Interviewer: The target is a bacterial cytoplasmic protein, or possibly one domain of it, and the binder is a nanobody.

The target sequence is: MIVGVARAELSLPGARGLKDKRRLVKSLVERAQHRFRVSAAEIDHHDTWRRAAVGFACVSTSTRHAHEILSEIAGFVERQDEIVLMDFQVEIR

The starting nanobody is: EVQLVESGGGLVQAGESLRLSCAASGSIANAINAGWYRQPPGKQREGVAAIKSSGKTHYAESVKGRFAISKANAKNTVYLQMNSLRPEDTAVYYCKVLIGATDYWGQGTQVTVSS

A model of the two together, with the target as the first chain:
Amino acid sequence: MIVGVARAELSLPGARGLKDKRRLVKSLVERAQHRFRVSAAEIDHHDTWRRAAVGFACVSTSTRHAHEILSEIAGFVERQDEIVLMDFQVEIR
Amino acid sequence: EVQLVESGGGLVQAGESLRLSCAASGSIANAINAGWYRQPPGKQREGVAAIKSSGKTHYAESVKGRFAISKANAKNTVYLQMNSLRPEDTAVYYCKVLIGATDYWGQGTQVTVSS
């Protein structure tokens, strides 16, 4: 069993408060879950309105396939106009 | 594997400019994004500027209007133009590119701004 995990560090330069940040992050998480069929959640910086960390996890039988899923997620996150992907840390278990 | 080498750092006076270069050992045309980060003395590394594959740029509030990031895919190089430098900009500056799911980091270049 292969588990691919990623921690995405996000900057939200357009967010105007904590409520606005949480709306943006929730939307990102829900869309990623639906599109990629992965586990996803905001995992850090909950009280900081211009930052968020989002975790992603996928199960695969192939390290290459896990990397491919995580690469697609990184591209998806970067295509969101209101979100800047500052760091994307991957671990394959 | 892609290696990144930063250059252009040094000692300057407040109000002066520097241009940092980040040369990549391979193609960065397919990078999802690229960015500049800095670590001030005794502090955590912080984001300074980022450029998306679309060409859109983002800056930390403390450098907006003074710094400009750019990318030259044909030269496999990322640049940071730093104008109106302040002593608070003193840090080791790191370049990073994201390709696929992998972050590649340079070893850093020192920028020191004296008052």
């Amino acid at each position: 069993m292969i588990v691919g995990v990623a921690r995405a560090e996000l900057s939200l330069p357009g967010a105007r408060g904590l409520k606005d940040k949480r709306r943006l992050v929730k939307s990102l998480v829900e869309r990623a879950q639906h599109r990629f069929r992965v586990s996803a959640a905001e995992i850090d910086h909950h009280d900081t309105w211009r930052r968020a960390a989002v975790g992603f996890a996928c199960v695969s039988t192939s390290t290459r396939h896990a990397h491919e899923i995580l690469s697609e997620i990184a591209g998806f996150v970067e295509r969101q106009d209101e979100i800047v992907l500052m760091d994307f840390q991957v671990e394959i278990r | 594997e892609v290696q990144l080498v930063e250059s252009g750092g040094g000692l300057v006076q407040a109000g002066e400019s520097l241009r940092l270069s980040c040369a990549a050992s391979g193609s960065i045309a397919n990078a999802i994004n690229a960015g500049w980060y800095r670590q001030p003395p005794g502090k955590q590394r912080e984001g300074v500027a980022a450029i998306k594959s679309s060409g859109k740029t983002h800056y930390a509030e403390s450098v907006k209007g003074r710094f400009a990031i750019s990318k030259a895919n044909a030269k496999n190089t990322v640049y940071l133009q730093m104008n109106s430098l302040r002593p608070e900009d003193t840090a080791v500056y790191y370049c990073k590119v994201l390709i696929g799911a992998t972050d590649y980091w340079g070893q850093g270049t020192q920028v020191t701004v004296s008052s």

Where do they meet?

Designer: Along a target helix, around His67 to Glu78, and a strand, Val84 to Val90. Every structure and change in binding here is predicted, not measured. Nanobody numbering is sequential, and each step is compared with the parent, the best design so far.

Interviewer: What does K56L+K96L do?

Designer: It ranks far worse. In the parent, Lys96 in CDR3 hydrogen-bonds to the backbone of target Met86, while Lys56 in CDR2 only grazes target Asp81. The variant cannot be placed reliably. Leucine's side chain cannot donate that bond, which may matter, but the two replacements are not separated.

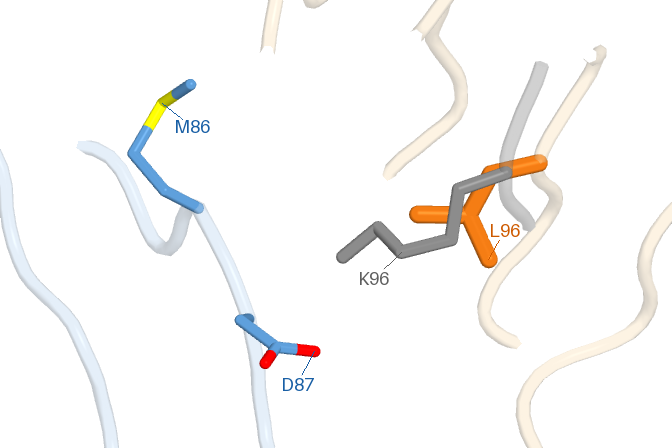
K96L beside target Met86 and Asp87, with the old side chain gray, the new one orange and target residues blue. Only one of the repeated predictions is pictured each time, with dashes for its possible hydrogen bonds; the description keeps to bonds found in a majority of the models.

Interviewer: And N33F+H58R?

Designer: Predicted binding is greatly reduced. Binder Asn33 in CDR1 hydrogen-bonds to target Glu78 and the Leu85 backbone, and binder His58 in CDR2 rests on target Val84. No dependable arrangement emerges afterward. Phenylalanine adds bulk without those bonds, and arginine may suit valine poorly.

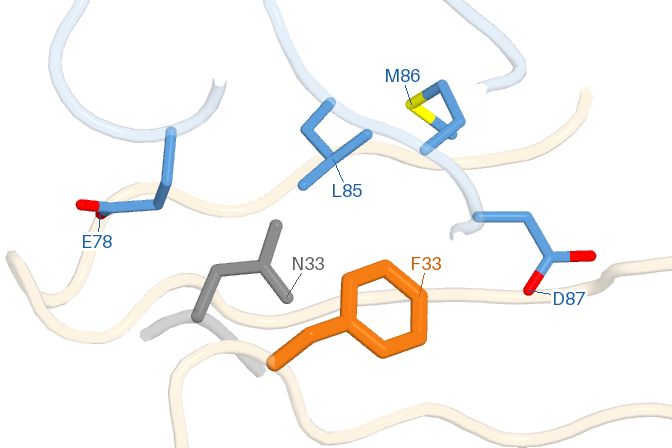
N33F with target Glu78, Leu85, Met86 and Asp87.

Interviewer: How about K96I+L98F?

Designer: It comes out far behind, with no trustworthy model of the complex. The binder gives up the Lys96 hydrogen bond and enlarges Leu98, a CDR3 residue lying against target Leu85 and Phe88. Lost bonding, crowding or both could be responsible.

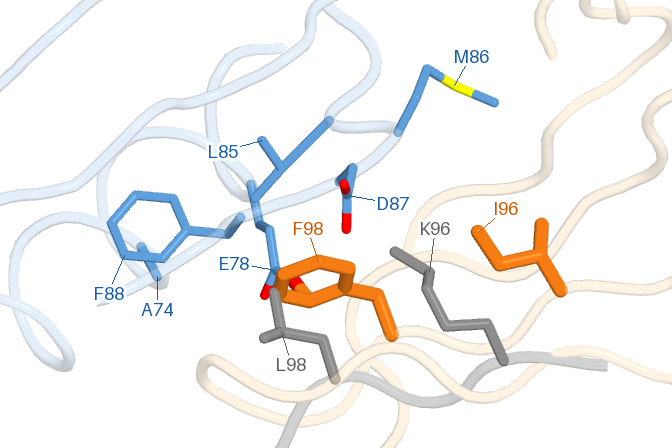
K96I+L98F near target Leu85, Met86, Asp87 and Phe88.

Interviewer: What happens with H58Q+K96R?

Designer: This also ranks far worse, and its placement is uncertain. Arginine keeps the charge at binder position 96 but may not reach the target Met86 backbone as lysine does. Equally, glutamine may fail to reproduce histidine's contact with target Val84.

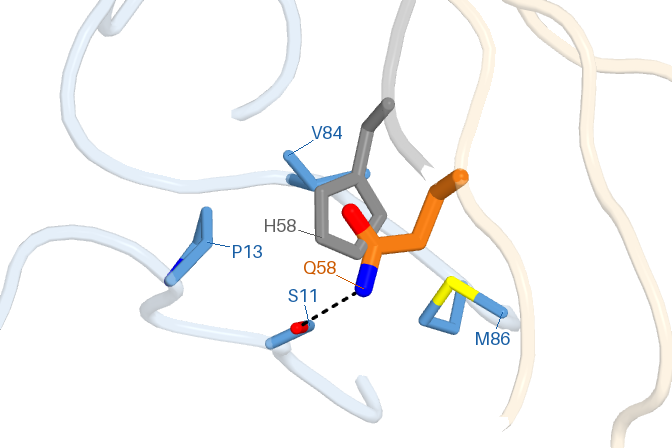
H58Q with target Ser11, Pro13, Val84 and Met86.

Interviewer: And D103G?

Designer: Predicted binding is improved, and this becomes the parent. Asp103 in CDR3 hydrogen-bonds to the target Phe88 backbone but sits near target Asp87, another negative charge. Glycine makes no lasting contact, so relief from repulsion probably outweighs the lost bond. Elsewhere, binder Lys52 gains a salt bridge to target Glu78, and binder Ile32 leaves target Gly75.

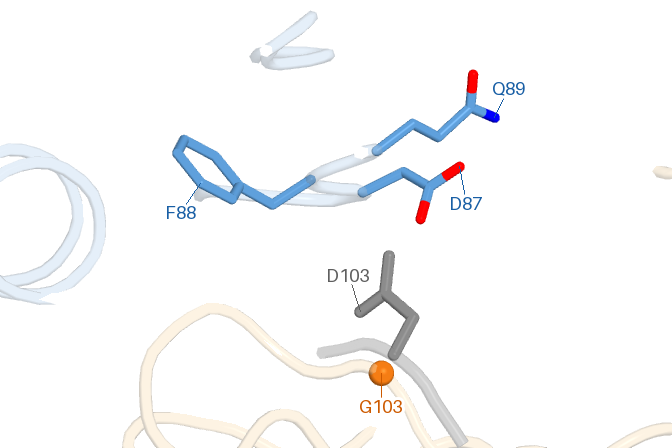
D103G beside target Asp87, Phe88 and Gln89.

Interviewer: What does I32L do?

Designer: Predicted binding is essentially unchanged, so the parent stays. Ile32 in CDR1 lies against target Ala74 and Glu78. Leucine keeps both and adds target Gly75, while binder Lys96 settles against target Asp87. Extra contacts need not mean a better ranking.

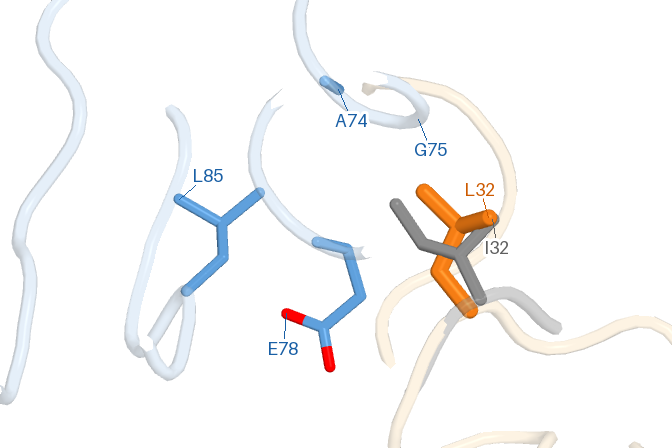
I32L with target Ala74, Gly75, Glu78 and Leu85.

Interviewer: And I32S+G100N?

Designer: That pair ranks far worse and yields no convincing complex. Serine removes most of the hydrophobic side chain facing the target helix. Asparagine adds bulk in CDR3, where Gly100 just skims target Ser71 and Ala74. Either could be costly.

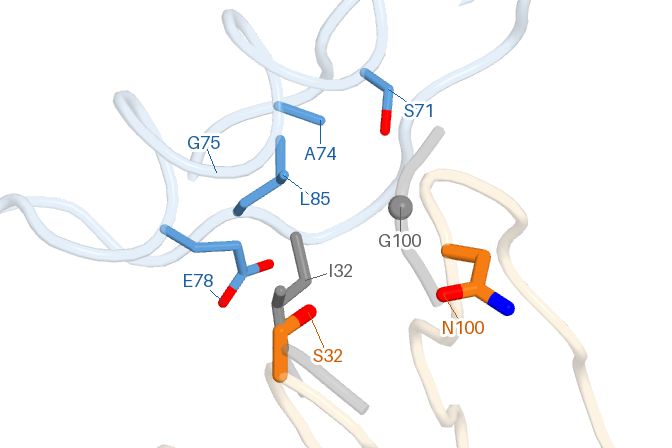
I32S+G100N near target Ser71, Ala74, Gly75 and Glu78.

Interviewer: How does K52M+K56H fare?

Designer: It falls far behind in the prediction. The parent's Lys52, in CDR2, hydrogen-bonds to the target backbone at Glu78, Gln80 and Ile83, besides pairing with Glu78's charge. Its Lys56 now forms a salt bridge with target Asp81. The variant has no reliable position, plausibly because it removes two positive charges facing an acidic patch.

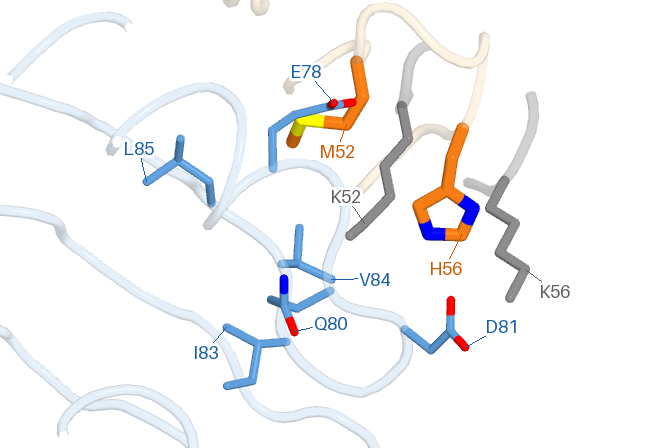
K52M+K56H with target Glu78, Gln80, Asp81 and Ile83.

Interviewer: What about I32V+K52G?

Designer: It ranks far better and becomes the parent. Valine keeps isoleucine's contacts with target Ala74 and Glu78, while glycine gives up lysine's bonds and hardly reaches Glu78. The nanobody shifts. Its framework Tyr37 trades packing on target Met86 for packing and a hydrogen bond with Asp87. The binder's Ser53 backbone bonds to target Glu78, which binder Asn33 releases. Smaller side chains may permit this new seating, but neither replacement can take the credit alone.

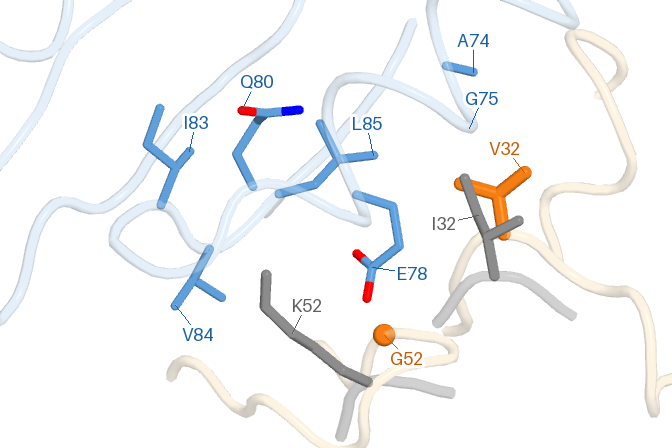
I32V+K52G near target Ala74, Glu78, Gln80 and Ile83.

Interviewer: And G52K+G103E?

Designer: It comes out about level, so the parent stays. Binder Lys52 recovers its bonds to the target backbone, and binder Glu103 bonds to the target Phe88 backbone while approaching Asp87's like charge. The nanobody shifts again, and its Tyr37 loses target Asp87. Gains and losses may cancel, and glycine at 52 does not appear indispensable.

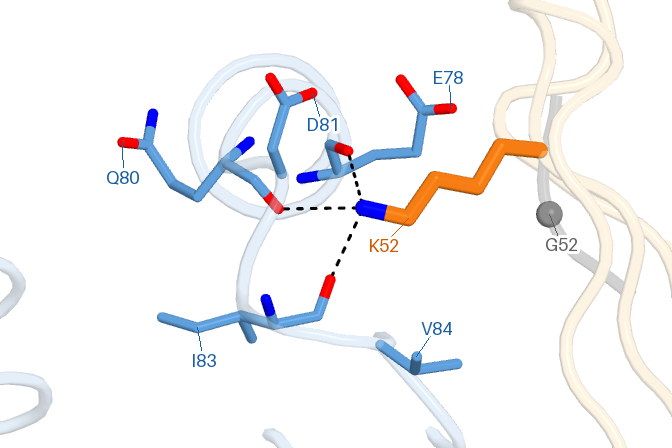
G52K with target Glu78, Gln80, Asp81, Ile83 and Val84.

Interviewer: What does L98I+G100H do?

Designer: Predicted binding is reduced. Isoleucine still meets target Phe88, and histidine, like glycine before it, only brushes the target helix. The losses lie elsewhere: binder Tyr37 and Ala101 stop packing against target Asp87 and His67, respectively, and binder Lys96 loses its bond to the target Phe88 backbone. Either replacement might nudge CDR3 out of position.

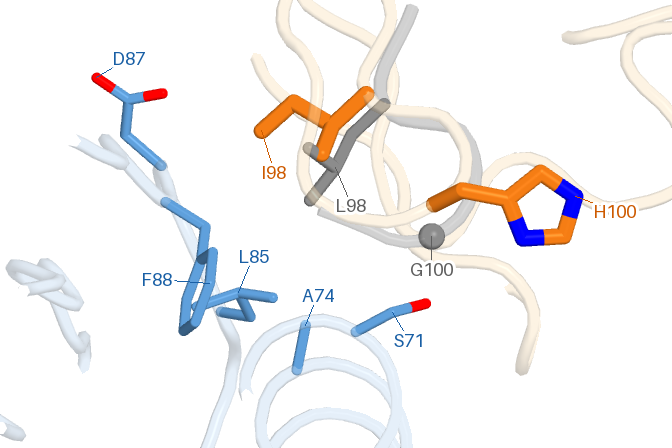
L98I+G100H near target Ser71, Ala74, Asp87 and Phe88.

Interviewer: How about V32L+G103E?

Designer: This step ranks worse. Leucine touches target Ala74 and Gly75 instead of Ala74 and Glu78. Glutamate bonds to the target Phe88 backbone but puts negative charge beside Asp87. Despite new contacts elsewhere, binder Tyr37 and Ser53 lose their bonds to target Asp87 and Glu78, suggesting that the parent's seating is disturbed.

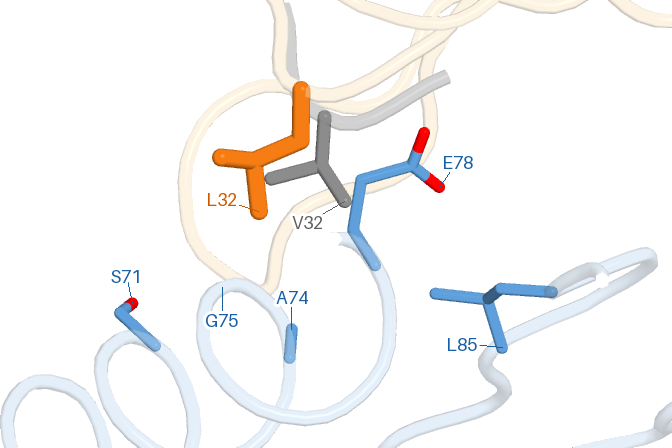
V32L with target Ser71, Ala74, Gly75 and Glu78.

Interviewer: And G103E by itself?

Designer: It comes out behind. Where glycine makes no steady contact, glutamate brings a like charge near target Asp87. Binder Ala101 gains target Val90, but binder Tyr37 stops packing on Asp87, and binder Lys96 loses its bond to target Phe88. Together with D103G, this points to repulsion as the cost of an acid here.

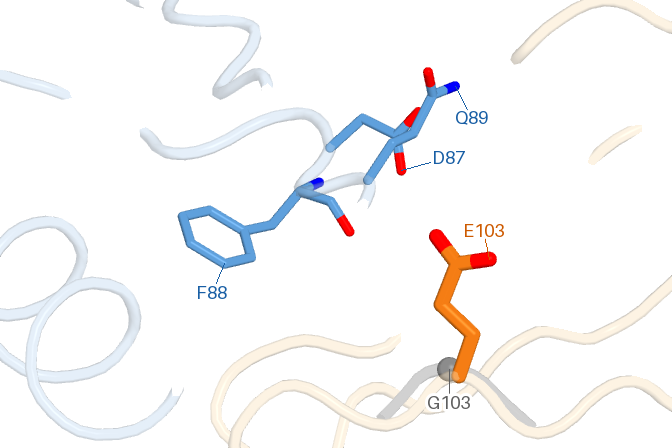
G103E beside target Asp87, Phe88 and Gln89.

Interviewer: What happens with A50R+H58Y?

Designer: Predicted binding is sharply reduced. Both CDR2 positions keep touching target Met86. Arginine adds a bond to the target Leu85 backbone, while tyrosine gains target Val84 but lacks histidine's bond to target Ser11. Binder Tyr37 and Ser53 again lose their bonds, so the larger side chains may push the interface out of register.

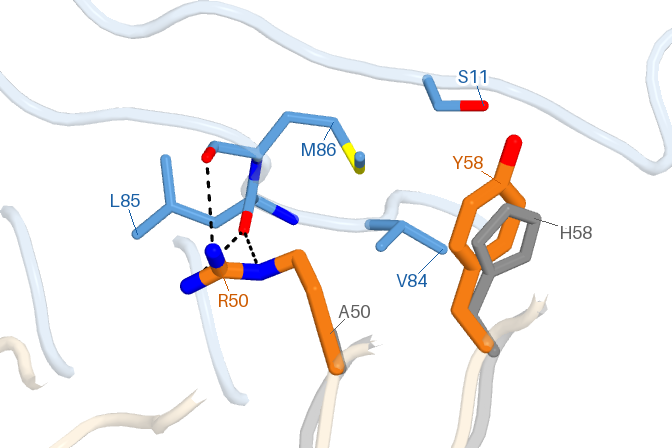
A50R+H58Y near target Ser11, Val84, Leu85 and Met86, with the old binder laid onto the new pose.

Interviewer: And A101R?

Designer: It ranks far worse. The parent's Ala101, in CDR3, nestles among target His67, Leu70 and Ser71, and its backbone bonds to Ser71. The arginine variant finds no credible fit, probably because a long, charged side chain cannot occupy a space suited to a methyl group.

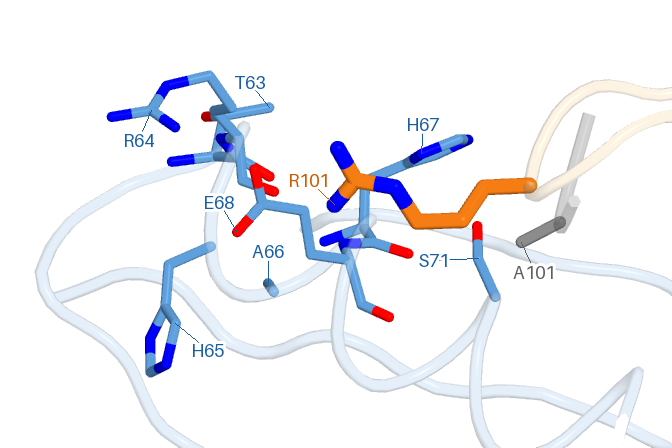
A101R laid onto the earlier design's pose, near target Arg64, His67, Glu68 and Ser71.

Interviewer: What about L98F+T102Q?

Designer: It comes out far behind, with a geometry too uncertain to read. In the parent, Leu98 leans on target Phe88, and Thr102 in CDR3 hydrogen-bonds to target His67. Both steps containing L98F do badly, which suggests crowding, but neither tests it alone.

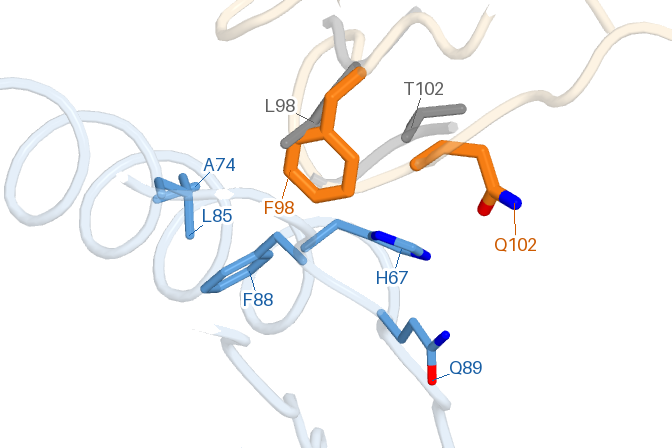
L98F+T102Q with target His67, Ala74, Leu85 and Phe88.

Interviewer: And V32L by itself?

Designer: Predicted binding is greatly reduced. Leucine keeps target Ala74 but exchanges Glu78 for Gly75. Binder Ser54 and Lys56 lose their bonds to target Glu78, although binder Ser53 gains one. Leucine is tolerated in the earlier parent, so its extra length seems to matter in this particular seating. The contacts do not explain why V32L+G103E suffers less.

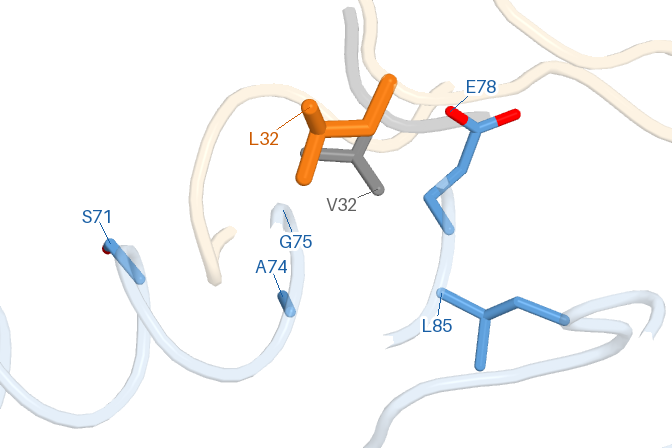
V32L beside target Ala74, Gly75, Glu78 and Leu85.

Interviewer: Which design is best overall?

Designer: The one carrying I32V+K52G+D103G. It ranks far better than the start, and its interface is predicted with moderate confidence.

Its sequence is: EVQLVESGGGLVQAGESLRLSCAASGSIANAVNAGWYRQPPGKQREGVAAIGSSGKTHYAESVKGRFAISKANAKNTVYLQMNSLRPEDTAVYYCKVLIGATGYWGQGTQVTVSS

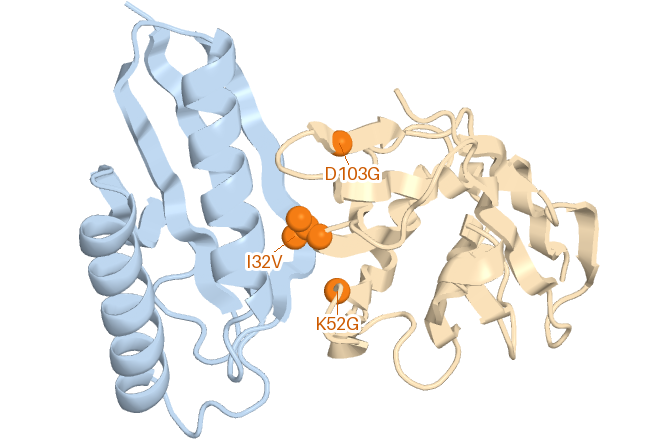
The whole final complex, with the target pale blue, the binder pale orange and the side chains that differ from the start as orange spheres.

Interviewer: So what does this target want from a binder?

Designer: Against the target helix, the predictions favor compact side chains: binder Val32 on Ala74 and Glu78, binder Ala101 among His67, Leu70 and Ser71, and binder Thr102 bonding to His67. Around target Glu78, they favor hydrogen-bond donors. Binder Ser53 and Ser54 supply these, and with glycine at 52, binder Lys56 takes over the backbone bonds to target Glu78, Gln80 and Ile83.

Along the target strand, the favored design mixes polar bonds with modest packing. Binder Asn33 bonds to the Leu85 backbone, binder Ala50 and His58 cover Met86, and binder Leu98 meets Phe88. Target Asp87 receives a hydrogen bond from binder Tyr37 and a salt bridge from binder Lys96. These roles rest on modelled contacts and, at most, paired replacements.

The single replacements give the clearest advice: the predictions favor keeping acids away from binder position 103, arginine away from 101 and, in this seating, leucine away from 32.